# Side-chain replacements in a nanobody against a DUF2188 protein

The target is a DUF2188 domain-containing protein from Xanthomonadaceae, possibly represented here by a single domain. The site spans strand residues, adjoining loops and one face of a helix.

Target sequence: MPPISFTLRHNASTFDWVLVEDTGARASVHYLTRTAACADIACDAQVLSRGATVRIHGADGGYESEQRFAA

Starting nanobody: QVQLVESGGGLVQAGGSLRLSCTASGYPVSLMIMAWYRQAPGKERELVAAINVEGNTKYADSVKGRFTISRDNTKNTVSLQMDSLKPEDTAVYYCNARGYIGRGREKFDFWGQGTQVTVSS

The two are predicted to dock like this:
């Protein structure tokens, strides 16, 4: 199966990180740090046996990087 | 349970300075988004300044360049240095702490009781 696709953005209104699954299948989730979000995604990638990719937008709102997580 | 105690409010003349302090107990300030809000009579509570877990700060436009938020993880405190004070800064200032548990599914949000700042002309 293809990896689960996520976008992680800094949200200026809530002053935290918001994780969205790109298909919209899940409600968005808030994290205090990008490290916390990535830890949860790594766990989900293994539990679901699908892997994951995360597109990360930095504090300025611009695209910064993509991270991949193994199944 | 997080408890927040503000101190440092008072009466000051326009152009003066004041330093507010907020001491947290029950949870580390390094693991929460800490903020100062203020509310003047007849107005809605507004964000003044915030500092997140990663150390980024944000300020209301009306206080930029005059106010500075800082965090001391050793003392478990967050402070607001207020310089070049104006009468329109008169308000009750509230410390706020916010965080998430349960893999981001549960929000906690705690408020102090507030400290009065009065700026006379």
């Amino acid at each position: 199966m293809p990896p689960i696709s996520f976008t992680l953005r800094h949200n200026a209104s809530t002053f935290d990180w918001v994780l969205v699954e790109d298909t919209g299948a899940r409600a968005s989730v808030h994290y205090l740090t990008r490290t916390a979000a990535c830890a949860d995604i790594a766990c989900d990638a293994q539990v679901l046996s699908r892997g994951a990719t995360v597109r990360i937008h930095g504090a300025d709102g611009g695209y910064e990087s993509e991270q991949r997580f193994a199944a | 349970q997080v408890q927040l105690v503000e101190s440092g409010g008072g009466l000051v003349q326009a152009g003066g300075s004041l330093r507010l302090s907020c001491t947290a107990s029950g949870y580390p300030v390094s693991l929460m988004i800490m903020a100062w809000y203020r509310q003047a009579p007849g107005k809605e509570r507004e964000l003044v300044a915030a500092i997140n877990v990663e150390g980024n700060t944000k300020y209301a436009d009306s206080v930029k360049g005059r106010f500075t938020i800082s965090r001391d993880n050793t003392k478990n405190t967050v402070s607001l240095q207020m310089d070049s004070l104006k009468p329109e800064d008169t308000a009750v200032y509230y410390c706020n702490a916010r965080g998430y548990i349960g893999r981001g599914r549960e929000k906690f949000d705690f408020w102090g009781q507030g400290t009065q700042v009065t700026v006379s002309s």

All structures and binding outcomes are computed by a structure prediction model, and none is measured. Numbering is sequential along each chain and follows no antibody scheme. Every replacement is in the nanobody, and each variant derives from the incumbent, the best design so far. The starting design has no reliable pose.

## 1. Gly99Leu

Gly99, in CDR3, has no assignable contacts. The variant is predicted to perform worse than the incumbent. It too lacks a reliable pose, so contacts offer no explanation.

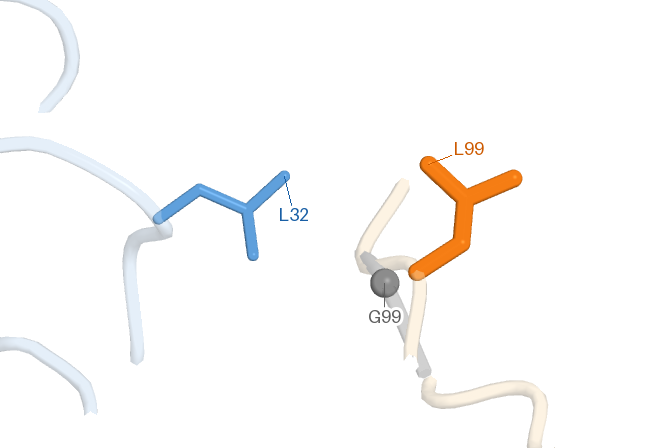
Gly99Leu near target Leu32, with the old residue gray, the new one orange and the target blue. Dashes in these pictures mark polar contacts in a single prediction; the text goes by what most predictions agree on, which may be fewer bonds.

## 2. Asn52Phe + Arg98Tyr + Tyr100Glu

Asn52 lies in CDR2 and the other two in CDR3, all without known partners. Predicted affinity is reduced. The pose stays undefined, and no single replacement can be blamed.

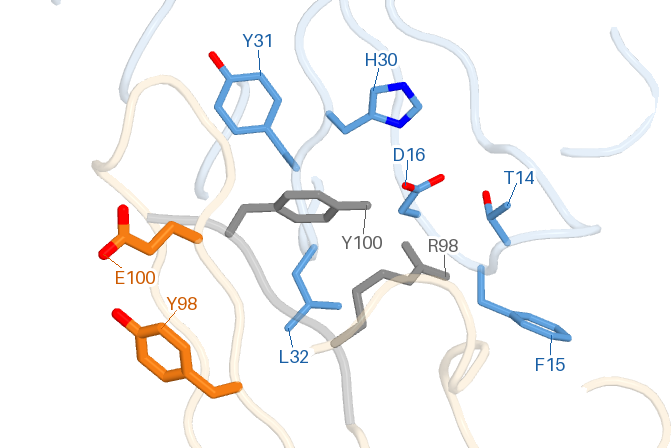
Arg98Tyr + Tyr100Glu with target residues including Asp16, Tyr31 and Leu32.

## 3. Tyr100His

Tyr100, still without known partners, now changes alone. The prediction flags little or no effect on affinity. A pose does emerge, with His100 hydrogen-bonding to target Asp16 and resting against His30, Tyr31 and Leu32. One polar ring may substitute adequately for another, but the starting design remains the incumbent.

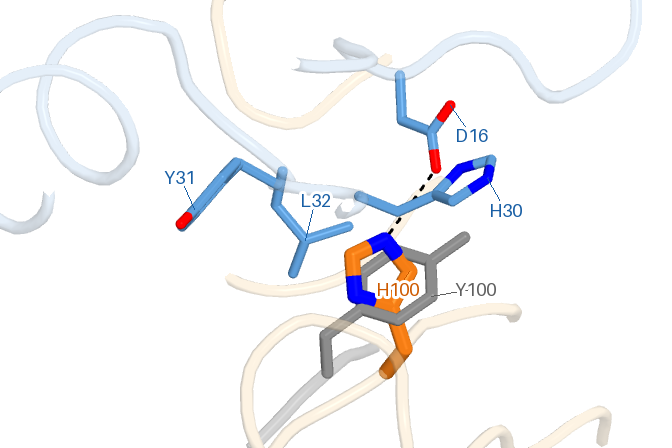
Tyr100His with target Asp16, His30, Tyr31 and Leu32.

## 4. Asn56Met

Asn56, in CDR2, has no established contact. When the replacement is modeled, the complex is stabilized. Met56 lies against target His10, where a flexible nonpolar chain plausibly covers the ring better than a short amide. The variant becomes the incumbent.

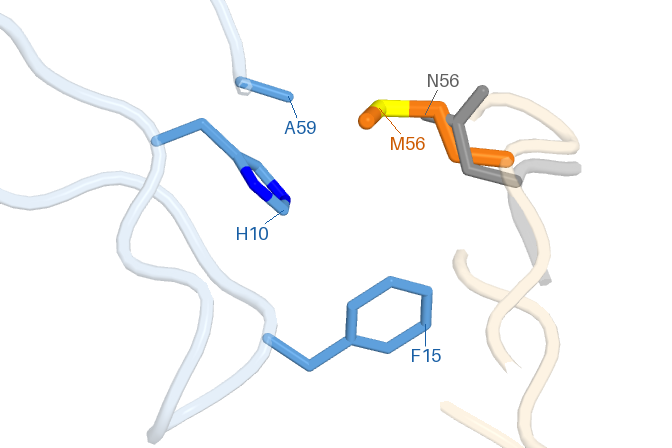
Asn56Met with target His10, Phe15 and Ala59.

## 5. Met56Gln + Arg103Phe

Met56 contacts target His10, and CDR3 Arg103 forms salt bridges with target Asp40 and Asp44. The variant is predicted to underperform the incumbent and has no dependable pose. Added polarity at 56 or lost charge pairing at 103 could be responsible.

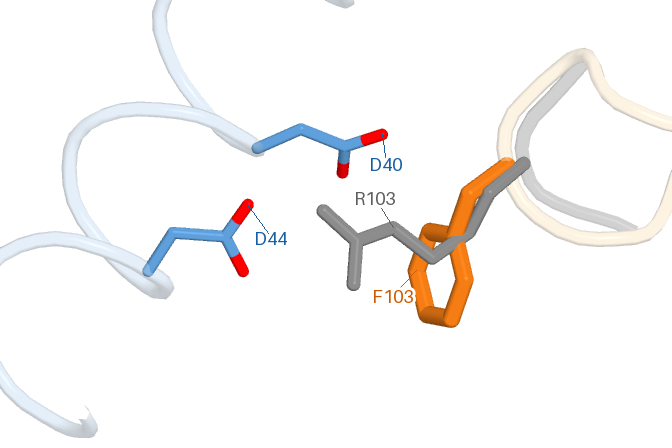
Arg103Phe with target Asp40 and Asp44.

## 6. Ile33Phe + Thr57Pro + Gly99Ala

CDR1 Ile33 sits against target Phe15 and Leu32, which nanobody Thr57 and Gly99, respectively, only graze. Predicted affinity is greatly reduced, and the pose becomes uncertain. A ring at 33 may crowd the hydrophobic patch, while proline and alanine may restrict the loop backbones.

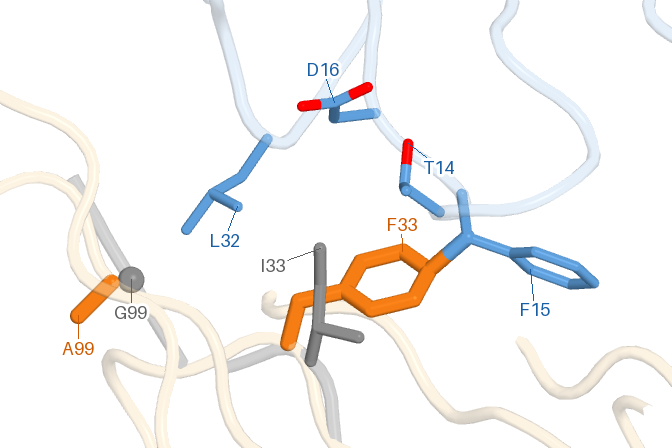
Ile33Phe + Gly99Ala with target Thr14, Phe15, Asp16 and Leu32.

## 7. Met56Leu + Lys58Leu + Arg103Val

Met56 and Arg103 hold the contacts described above. CDR2 Lys58 hydrogen-bonds to the backbone of target Ala12 and lies along Phe15. The prediction flags a large affinity loss, with no settled pose. Aliphatic side chains cannot supply the polar bonds at 58 and 103, which may account for it.

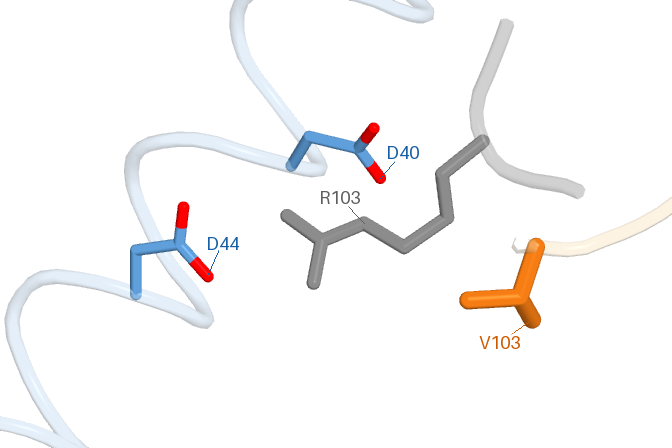
Arg103Val with target Asp40 and Asp44.

## 8. Glu54Ala + Gly104Phe

CDR2 Glu54 hydrogen-bonds to target Trp17 and the Arg34 backbone, and contacts Thr33. CDR3 Gly104 brushes target Val29 and His30. The modeled complex is strongly destabilized and loses its defined pose. Removing the carboxylate and adding bulk at a glycine are both plausible causes.

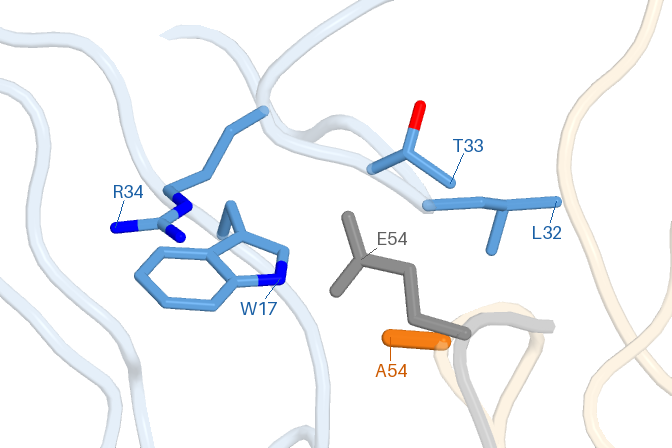
Glu54Ala with target Trp17, Leu32, Thr33 and Arg34.

## 9. Tyr100Glu

In the incumbent, Tyr100 hydrogen-bonds to target Asp16 and leans on His30, Tyr31 and Leu32. The variant is predicted to perform worse and has no reliable pose. In this arrangement, glutamate probably gives up ring packing and brings negative charge near target Asp16.

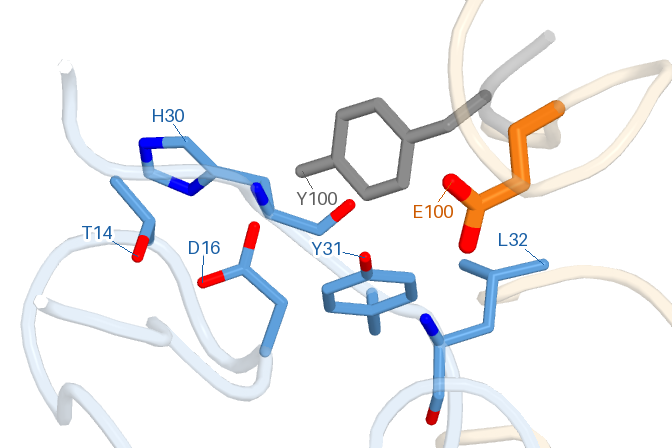
Tyr100Glu laid onto the earlier design's pose, with target Asp16, His30, Tyr31 and Leu32 among the residues drawn.

## 10. Val53Thr + Tyr100Glu + Arg103Tyr

CDR2 Val53 contacts target Leu32 and Thr33, Tyr100 bonds to target Asp16, and Arg103 pairs with target Asp40 and Asp44. Predicted affinity is greatly improved, and all three replacements carry forward.

Glu100 hydrogen-bonds to target Thr33 and the backbone of Leu32 and Thr33. Tyr103 lies on target helix residues Ala39, Asp40 and Cys43, while Thr53 keeps only the contact with target Thr33. Nanobody Glu54 leaves target Trp17 and forms a salt bridge with Arg34, and Met56 reaches target Ala59. Because Tyr100Glu alone is unfavorable, its companions probably permit a shifted fit in which the carboxylate finds hydrogen-bond donors.

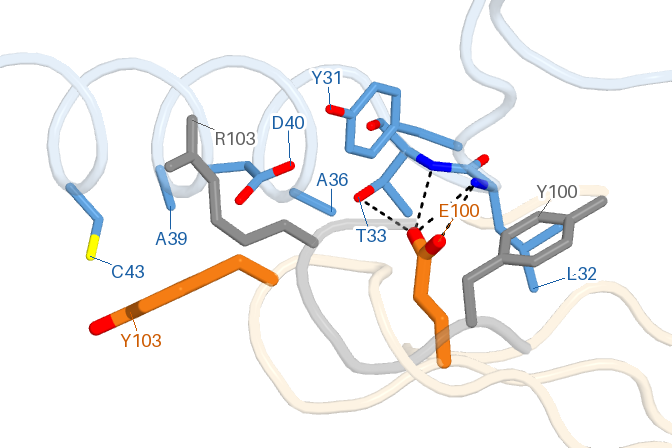
Tyr100Glu + Arg103Tyr, with the old binder laid onto the new pose, near target residues including Leu32, Thr33, Asp40 and Cys43.

## 11. Asn52His + Met56Thr + Lys58Val

Asn52 and Lys58 both contact target Phe15, and Lys58 also bonds to the backbone of target Ala12 and Ser13. Met56 touches target His10 and Ala59. The prediction flags a large affinity loss, and the pose is unresolved. The short, branched residues at 56 and 58 probably lack the reach, although His52 may also contribute.

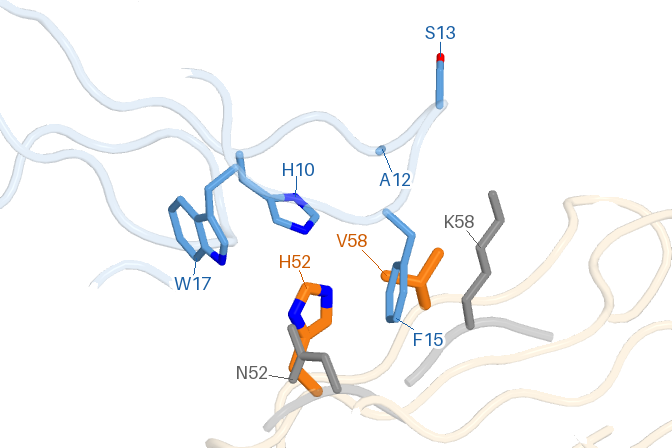
Asn52His + Lys58Val with target His10, Ala12, Ser13, Phe15 and Trp17.

## 12. Glu100Tyr + Tyr103Arg + Lys107Glu

Glu100 bonds to target Leu32 and Thr33, Tyr103 rests on the helix, and CDR3 Lys107 hydrogen-bonds to the backbone of target His30. The modeled complex is strongly destabilized, leaving no trustworthy pose. The two reversions may undo the shifted fit, and glutamate at 107 cannot donate the bond that lysine does.

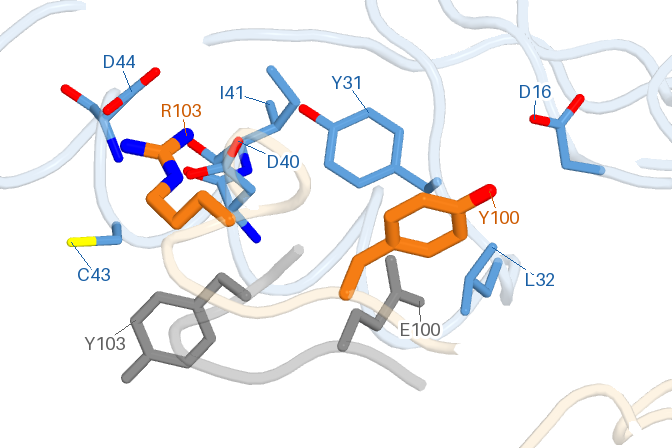
Glu100Tyr + Tyr103Arg laid onto the earlier design's pose, near target residues including Asp16, Leu32, Asp40 and Asp44.

## 13. Ile101Thr + Gly102Gln

Neither CDR3 residue makes a persistent target contact. The variant is predicted to outperform the incumbent and replaces it. Both new residues graze target Ala36, and Gln102 also brushes Ala39, while nanobody Arg98 loses bonds to target Thr14 and Asp16. These contacts do not explain the gain, although polar residues may suit this exposed stretch.

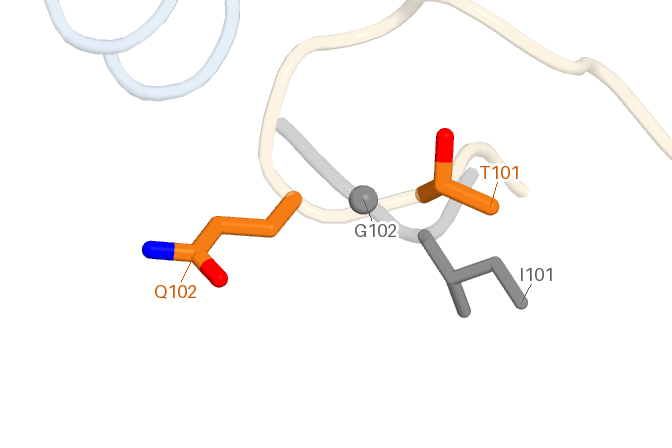
Ile101Thr + Gly102Gln, with the old binder laid onto the new pose and no target residue close enough to draw.

## 14. Ile33Val + Tyr103Leu + Phe108Tyr

Ile33 contacts target Phe15 and Leu32, Tyr103 covers target Ala39, Asp40 and Cys43, and CDR3 Phe108 has no lasting partner. Predicted affinity is improved, giving a new incumbent. Val33 and Leu103 keep the same partners, and Tyr108 acquires none. Nanobody Arg105 gains packing against target Asp40, while Lys107 loses contact with target Leu32. The smaller side chains may allow closer seating, but no replacement is isolated.

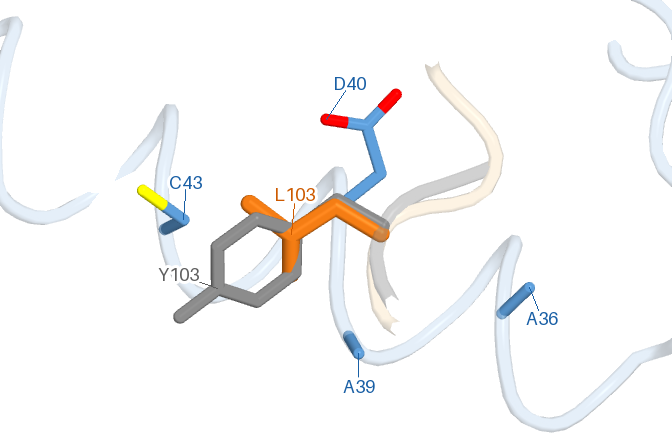
Tyr103Leu with target Ala36, Ala39, Asp40 and Cys43.

## 15. Thr57Ile + Arg98Tyr + Leu103Phe

Thr57 grazes target Phe15, Arg98 contacts target Leu32, and Leu103 lies on the helix. The prediction flags a large affinity loss. Ile57 and Tyr98 keep their partners, but Phe103 misses target Cys43, and Arg105 no longer packs against target Asp40. A poorer helix fit may contribute, though tyrosine's earlier tolerance at 103 argues against ring size alone.

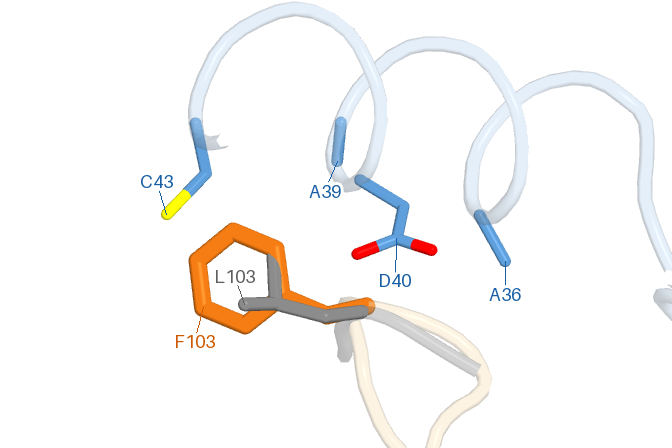
Leu103Phe with target Ala36, Ala39, Asp40 and Cys43.

## 16. Gly104Ser + Arg105His

Gly104 lightly touches target His30, Tyr31 and Ala36, and Arg105 forms salt bridges with target Asp40 and Asp44. The modeled complex is strongly destabilized. Ser104 makes no consistent contact, and His105 hydrogen-bonds to target Asp40 but forms neither salt bridge. Glu100 loses a bond to target Thr33, and Leu103 slips off target Ala39 and Asp40. Lost charge pairing and reduced loop flexibility probably outweigh new CDR2 contacts with target His10 and Trp17.

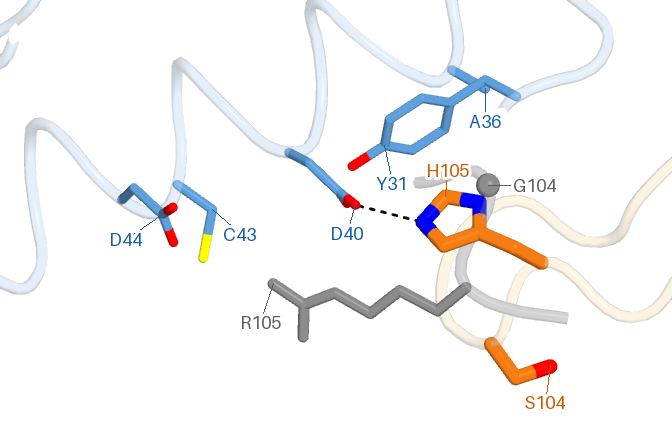
Gly104Ser + Arg105His with target Tyr31, Ala36, Asp40, Cys43 and Asp44.

## Final design and target preferences

The best design is variant 14, which carries Ile33Val + Val53Thr + Asn56Met + Tyr100Glu + Ile101Thr + Gly102Gln + Arg103Leu + Phe108Tyr. It is predicted to bind far better than the start, with a well-defined interface.

Final nanobody: QVQLVESGGGLVQAGGSLRLSCTASGYPVSLMVMAWYRQAPGKERELVAAINTEGMTKYADSVKGRFTISRDNTKNTVSLQMDSLKPEDTAVYYCNARGETQLGREKYDFWGQGTQVTVSS

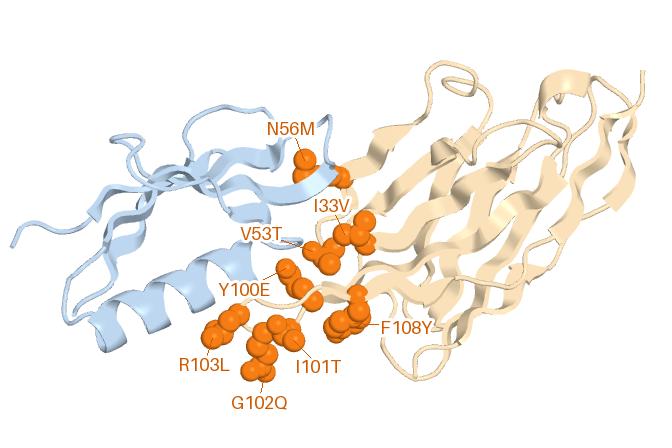
The final complex, with the target pale blue, the nanobody pale orange and side chains that differ from the start as orange spheres.

The predictions favor compact coverage of the target's Phe15 and Leu32 patch: a small aliphatic residue at nanobody position 33, supported by Ala50, Asn52 and Arg98. They favor a long nonpolar chain at 56 for target His10 and Ala59, and leucine at 103 for the helix around target Cys43.

Polar contacts complete the modeled interface. Nanobody Glu54 pairs with target Arg34, and Arg105 with target Asp40 and Asp44, while Lys58 and Lys107 bond to the target backbone. Glu100 suits target Leu32 and Thr33, but is favored only after accompanying changes at 53 and 103.

The predictions disfavor removing those charges, shortening Met56, placing phenylalanine at 33 or 103, and enlarging Gly99 or Gly104. Most of these cautions rest on combined replacements, so individual contributions remain uncertain.